User: My target is the putative transcriptional regulatory protein PH0763 from Thermococci: MKTFLTEQQIKVLVLRAKGLKQSEIAKILKTTRANVSILEKRALEKIEKAKNTLLLWEQINSKVNVNVKAGEDIFSVPEKLFKKADEAGVKVPYSTAEIIAFLVEHAPIENRLAKRDFVIFLDSKNRLRISDCLINLDEIEKK

My starting nanobody is: DVQLQASGGGSVQAGGSLRLSCVASQNITDNDLVGWYRQVPGSQRERVALIYQDHTLYAGSVEGRFTISRDNAKNSIYLQMNNLKPEDSAVYYCRAVKNGDYWGQGTQVTVSS

Computed backbone of the complex, before any changes:
């Protein structure tokens, strides 16, 4: 199976998962510890980008998503989510309390207010998700 | 600012009961999110029970054994813990999300087998 990771990056990650230090991995791969460090850093960056790509794909395909602006009261978000779901003919499998609990536990907030812009949406398995990627269909369709 | 004072923790044998109390320095209303979280050393705090308006929410591991309630006349939030298990041992923190996000100081619950 092909991935975005190089063969050397995969070897480094496998050996790190087994508990080896970078210096031990360098010896095994006949390279420097500095090169192992670079390989690991770049591998972890690729993994993070892949996670973000998959989250964005779920977001693009979501029928129920709400943009939340910085400074917005997160207790107003459940009503907006239910409104979007009604418009899409989708049943939200969460109560108001469950949505607020999710927001106070996972969303970028300070006190009760959104600390920055984010999106809350239902993914393909009807789980609540948070994304910091604001998709604006109106901007894409312009010109 | 809201100050929250948690109490009622202690040691109990498995199968026993405890009642936690949390007193707020200001009125707690139905429009506030209030509840209890717990933390074992080395782990993140986890939700135990929340109440908002007329809705309650429980962690799956405590559902049917724990009951959250509030008494507006006393500015108090309660957690009745029945049929306690060793896995319930933790520091329990009350929380109120009002105009801000407020936490109690915690109360230790220890359940021995």
């Amino acid at each position: 199976m092909k991935t975005f990771l190089t063969e050397q990056q995969i070897k480094v990650l496998v050996l790190r998962a087994k508990g080896l230090k970078q210096s031990e991995i360098a010896k095994i791969l006949k390279t420097t510890r500095a090169n192992v460090s670079i390989l690991e850093k770049r591998a972890l960056e690729k993994i993070e980008k892949a996670k973000n790509t998959l989250l964005l794909w779920e977001q693009i395909n979501s029928k129920v998503n709400v943009n939340v602006k910085a400074g917005e009261d997160i207790f107003s978000v459940p009503e907006k989510l239910f409104k979007k779901a009604d418009e899409a003919g989708v049943k939200v499998p969460y109560s108001t309390a469950e949505i607020i609990a999710f927001l106070v536990e996972h969303a970028p907030i300070e006190n009760r207010l959104a600390k920055r812009d984010f999106v809350i949406f239902l993914d393909s398995k009807n789980r609540l998700r948070i994304s910091d990627c604001l998709i604006n269909l109106d901007e894409i369709e312009k010109k | 600012d809201v100050q929250l004072q948690a109490s009622g923790g202690g040691s109990v044998q498995a199968g026993g009961s405890l009642r936690l109390s949390c007193v707020a320095s200001q009125n707690i209303t139905d429009n506030d999110l209030v509840g209890w979280y717990r933390q074992v050393p080395g782990s993140q705090r986890e939700r135990v029970a929340l109440i908002y308006q007329d809705h309650t929410l429980y962690a799956g591991s405590v559902e049917g054994r724990f009951t959250i309630s509030r008494d507006n006349a006393k500015n108090s939030i309660y957690l009745q813990m029945n049929n306690l298990k060793p896995e319930d041992s933790a520091v329990y923190y009350c929380r109120a999300v009002k105009n801000g996000d407020y936490w109690g100081q915690g109360t230790q619950v220890t359940v021995s087998s």

How does it sit?

Model: It rests on a mostly helical patch. Binder L33, Y52 and V97 gather around target F75, binder CDR2 lies along target T96 to A101, and the binder's framework Y37 and R47 form a hydrogen bond and a salt bridge with target E105. Numbering is sequential along each chain, and swaps are always in the binder. All structures and binding effects here are computed, not measured.

User: What's the binding verdict on V97->E?

Model: V97, in CDR3, rests against target F75. The prediction is very unfavorable: much weaker binding. No reliable pose emerges, probably because a charge is costly beside that aromatic ring. The start remains the running best.

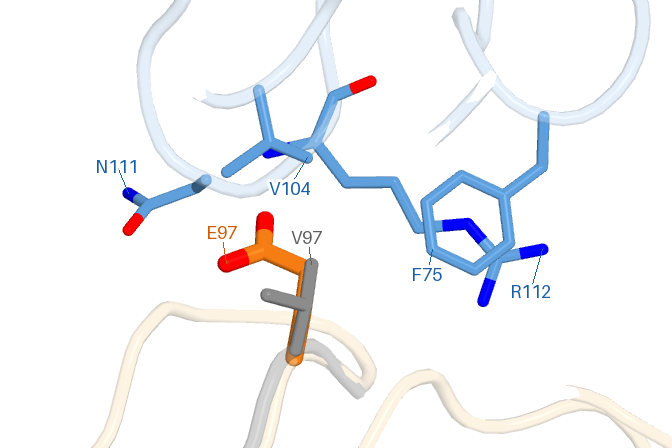
V97->E near target F75, V104, N111 and R112, with the old side chain gray, the new one orange and target residues blue. In every panel, a dashed line is a polar contact in that particular model; the discussion ignores those that don't recur across predictions.

User: Real talk, is L57->N bad news for binding?

Model: L57, in CDR2, touches target E98. The predicted news is neutral. Asparagine meets target A97 and E98, and binder H55 reaches target T96, but the Y37 hydrogen bond to target E105 and binder R95's contact with target V104 disappear. Gains and losses may cancel, and L57 stays.

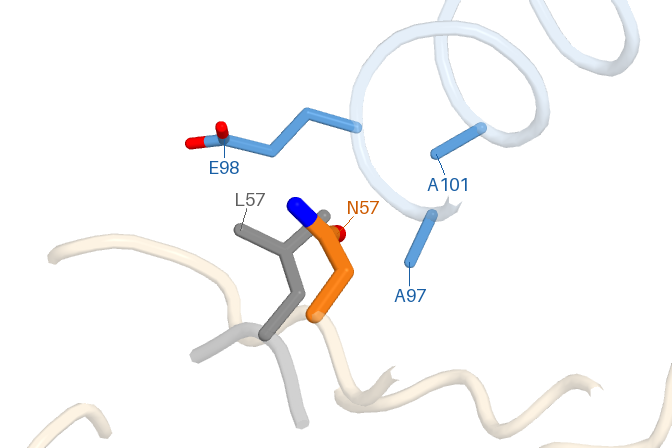
L57->N beside target A97, E98 and A101.

User: Would the D32->V design bind less well than the running best?

Model: D32, in CDR1, only grazes target F75. Yes, it is expected to bind less well, and its placement becomes uncertain. So faint a contact doesn't explain the loss. D32 stays.

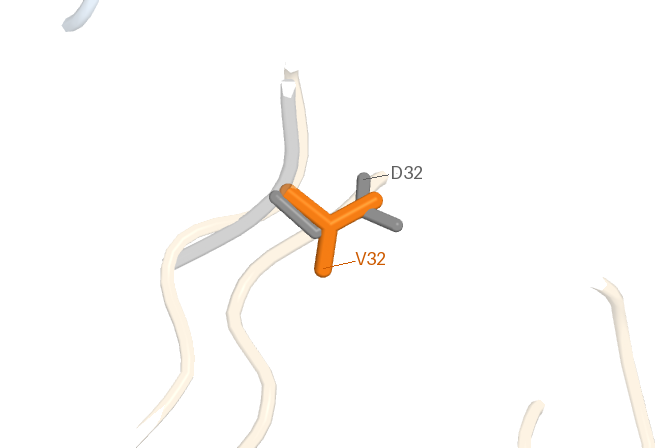
D32->V, with no target residue close enough to draw.

User: What's your best estimate: does N31->I/Q53->R strengthen, weaken or preserve binding?

Model: N31, in CDR1, brushes target F75 and R112, while Q53, in CDR2, has no lasting contact. The pair strengthens predicted binding and becomes the running best. Neither new residue holds the target steadily, but binder D32 now rests on target F75, binder R47 presses against target E105, and binder R95 hydrogen-bonds to the backbone of target V104. The benefit may be indirect, and neither swap can be credited alone.

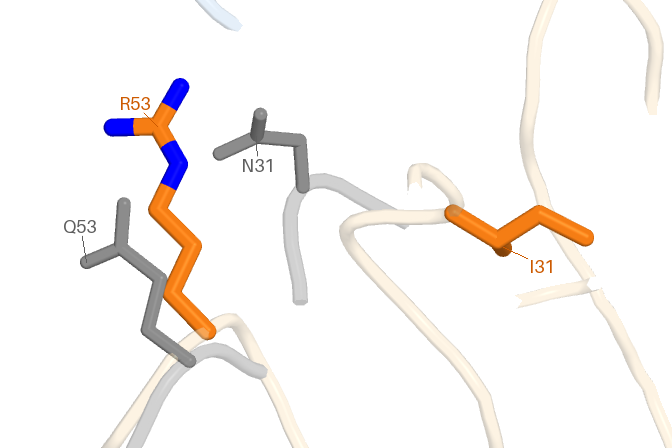
N31->I/Q53->R, with the old binder laid onto the new pose and no target residue close enough to draw.

User: What's the verdict on D32->Q/L57->Q?

Model: D32 contacts target F75, and L57 now touches target A97 and E98. Very unfavorable: predicted binding is far weaker, with no dependable pose. The earlier single swaps make position 32 the likelier culprit, though this design can't separate them. Neither is kept.

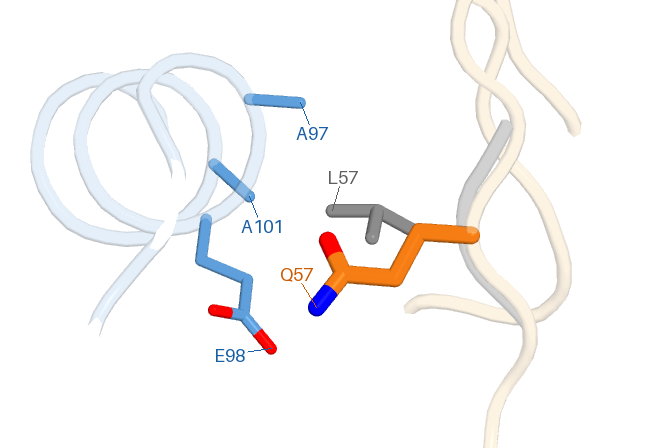
L57->Q laid onto the earlier pose, near target A97, E98 and A101.

User: Is Y52->L bad news for binding?

Model: Y52, in CDR2, spans target F75, T96, A97 and I100. Yes, predicted binding suffers badly, and no convincing pose remains. Leucine probably can't cover the surface that the broad ring does. Y52 stays.

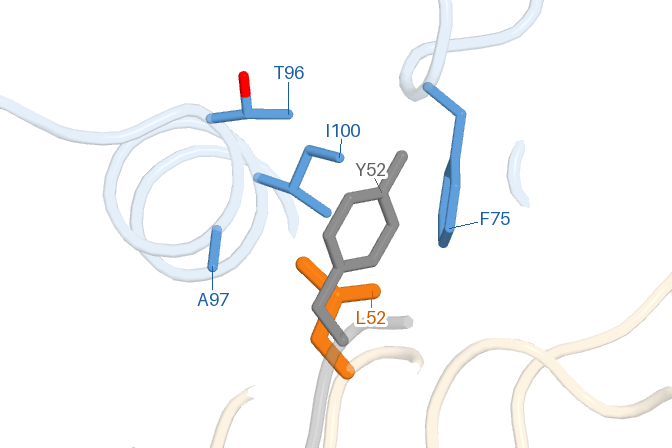
Y52->L among target F75, T96, A97 and I100.

User: Would D32->R/L50->S bind less well than the running best?

Model: D32 leans on target F75, and L50, in CDR2, on target A101. Yes, far less well in the prediction, with no trustworthy placement. Reversing a charge, losing a nonpolar contact, or both could be responsible. The pair is dropped.

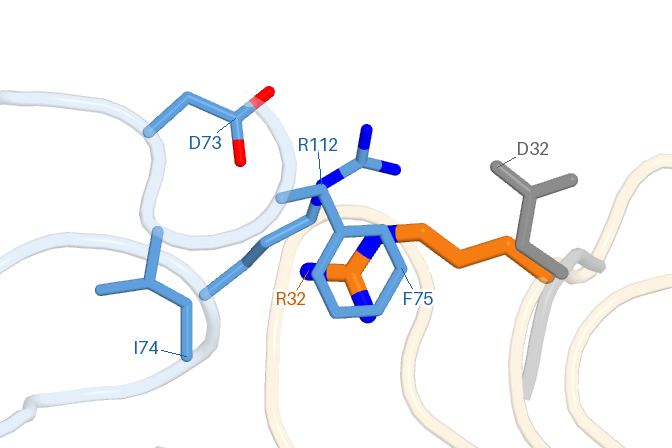
D32->R laid onto the earlier pose, near target D73, I74, F75 and R112.

User: By your estimate, does D101->S strengthen, weaken or preserve binding?

Model: D101, in CDR3, just skims target N111. The swap weakens binding, by this computed estimate. Serine makes no steady target contact. Aspartate may help shape the loop, but the contacts say little. D101 stays.

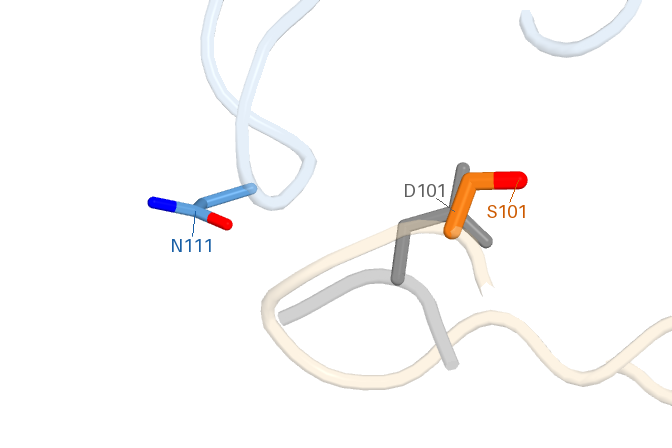
D101->S near target N111.

User: What's the binding verdict on H55->E?

Model: H55, in CDR2, sits against target A97. Favorable: stronger predicted binding, so E55 joins the running best. It keeps that contact and adds a hydrogen bond to target S95, although binder R47 leaves target A101. A carboxylate may suit the hydrogen-bond donors where this target loop enters a helix.

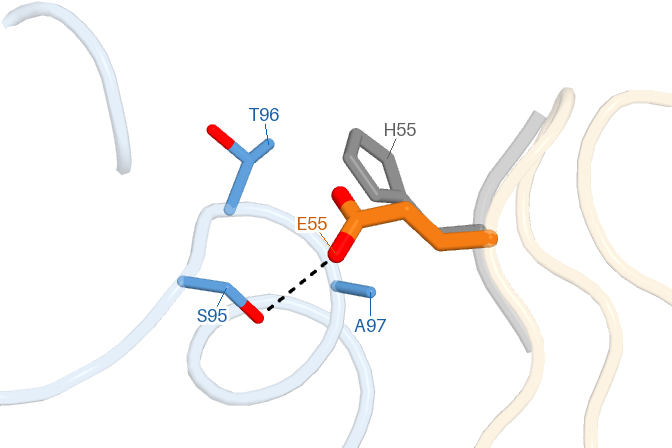
H55->E beside target S95, T96 and A97.

User: Real talk, is R95->L/V97->E bad news?

Model: R95, in CDR3, touches target V104 and bonds to its backbone, while V97 contacts target F75 and R112. Yes, modelled binding falls sharply, and no reliable pose is found. V97->E is already damaging alone, so the cost of losing R95 is unknown. Neither carries forward.

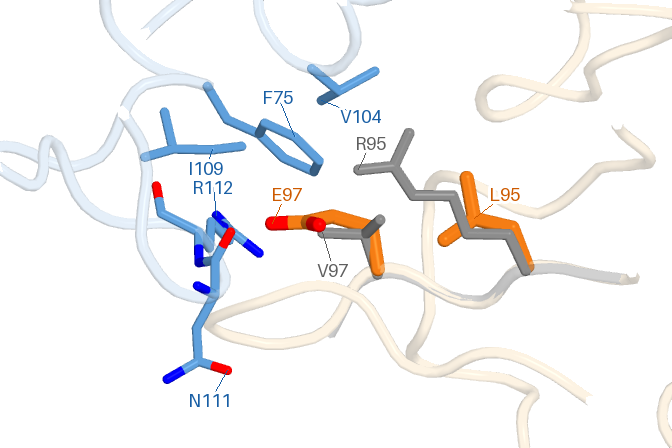
R95->L/V97->E laid onto the earlier pose, near target F75, V104, I109, N111 and R112.

User: Would E55->W/L57->Y bind less well than the running best?

Model: E55 bonds to target S95 and touches target A97, and L57 lies on target A97 and E98. Yes, it is predicted to bind far less well. The pose shifts, neither ring finds steady contact, and binder L33, Y37 and R95 lose interactions with target F75, E105 and V104, respectively. Two large rings may be too bulky here. Both are dropped.

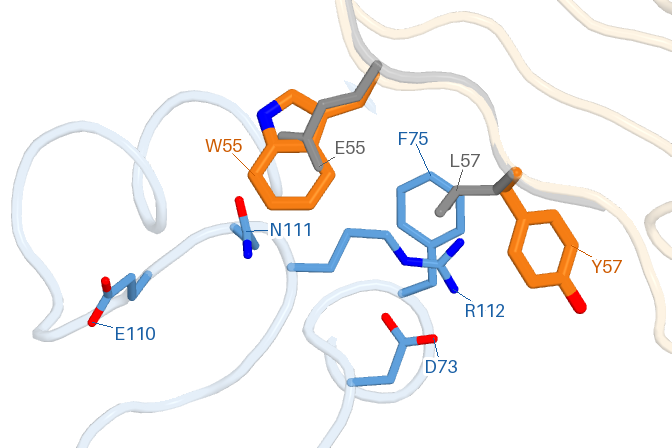
E55->W/L57->Y, with the old binder laid onto the new pose and target D73, F75, E110, N111 and R112 drawn.

User: Could you estimate whether V97->L/K98->G strengthens, weakens or preserves binding?

Model: V97 meets target F75 and R112, and its neighbor K98 grazes target R112. The pair strengthens computed binding and becomes the running best. L97 keeps both contacts and adds target V104 and N111, G98 still only grazes target R112, and binder R47 regains target A101. Leucine's longer reach plausibly fills the space better, though glycine may contribute too.

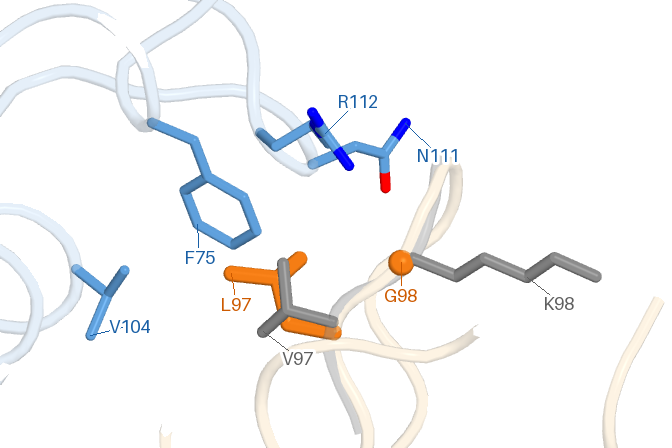
V97->L/K98->G beside target F75, V104, N111 and R112.

User: What's the verdict on L33->F/L97->Y?

Model: L33, in CDR1, touches target F75 and V104, while L97 touches both plus target N111 and R112. Unfavorable: weaker predicted binding. F33 adds target I100, and Y97 reaches target I109 and bonds to the backbone of target R112, but leaves target F75 and N111. Binder D32 also loses target F75, and binder Y37 and R47 lose their packing against target E105. The rings may crowd the interface, so both leucines stay.

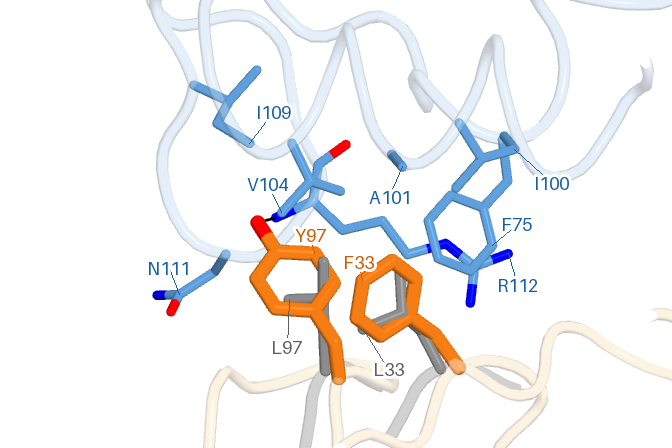
L33->F/L97->Y among target F75, I100, V104, I109, N111 and R112.

User: Is T56->I/G100->L bad news for binding?

Model: T56, in CDR2, has no steady target contact, and G100, in CDR3, brushes target N111. No, the prediction is neutral. I56 stays clear of the target, while L100 settles against target N111, a polar residue that may offer leucine little. The running best is unchanged.

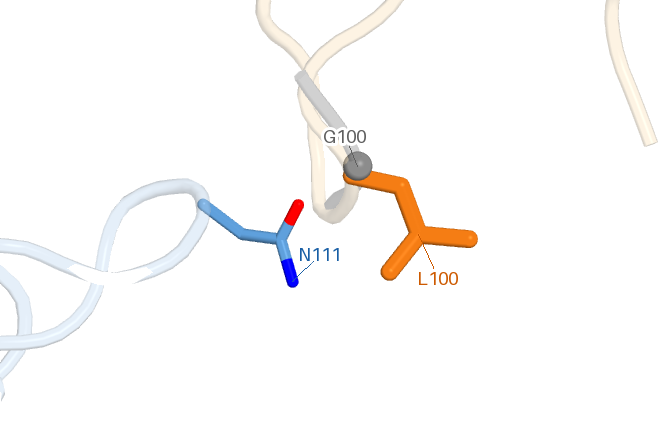
G100->L near target N111.

User: Would L57->F/G100->Y bind less well than the running best?

Model: L57 lies on target A97 and E98, and G100 hardly reaches target N111. Yes, it is expected to bind less well. F57 trades target A97 for A101 and Y100 contacts target N111, but binder Y37 loses its hydrogen bond to target E105, and binder R95 its packing on target V104. Added bulk may nudge the binder off those contacts. Neither swap is kept.

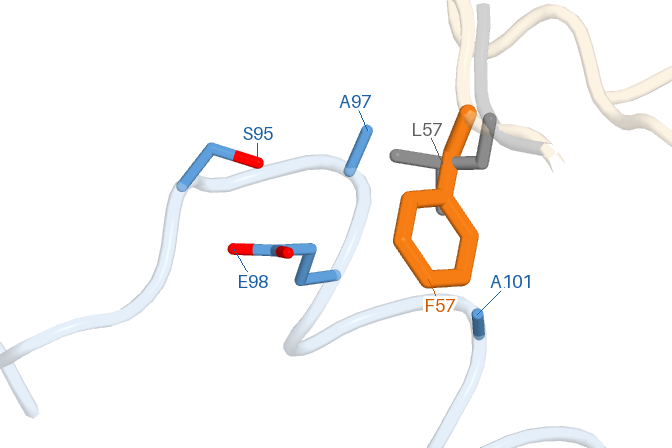
L57->F near target S95, A97, E98 and A101.

User: Which design comes out best overall?

Model: The one carrying N31->I/Q53->R/H55->E/V97->L/K98->G: DVQLQASGGGSVQAGGSLRLSCVASQNITDIDLVGWYRQVPGSQRERVALIYRDETLYAGSVEGRFTISRDNAKNSIYLQMNNLKPEDSAVYYCRALGNGDYWGQGTQVTVSS

It is predicted to bind far better than the start, with moderate confidence in the interface. In this final model, binder E55 hydrogen-bonds to the backbone of target A97 rather than to target S95, so its exact partner is uncertain. Binder D101 makes a backbone hydrogen bond to target N111.

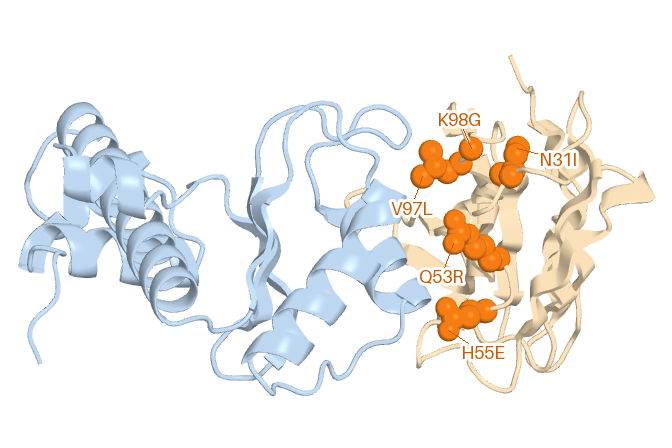
The final complex, with the target pale blue, the binder pale orange and side chains that differ from the start as orange spheres.

User: So what does this target want from a binder?

Model: The predictions favor a snug nonpolar cover over target F75, I100 and V104, made by the binder's aromatic Y52 and aliphatic L33 and L97, with binder L50 on target A101. Around it, they favor polar partners: binder E55 near target S95 to A97, and binder Y37 and R47 on target E105, although those two are never swapped. Binder D32 and D101 are worth keeping, for reasons the contacts only partly reveal.

They disfavor glutamate at binder position 97 and leucine in place of the ring at 52. Every design adding two aromatic rings, at binder positions 33 and 97, 55 and 57, or 57 and 100, also loses predicted binding. New contacts seem to help only when the established ones largely survive.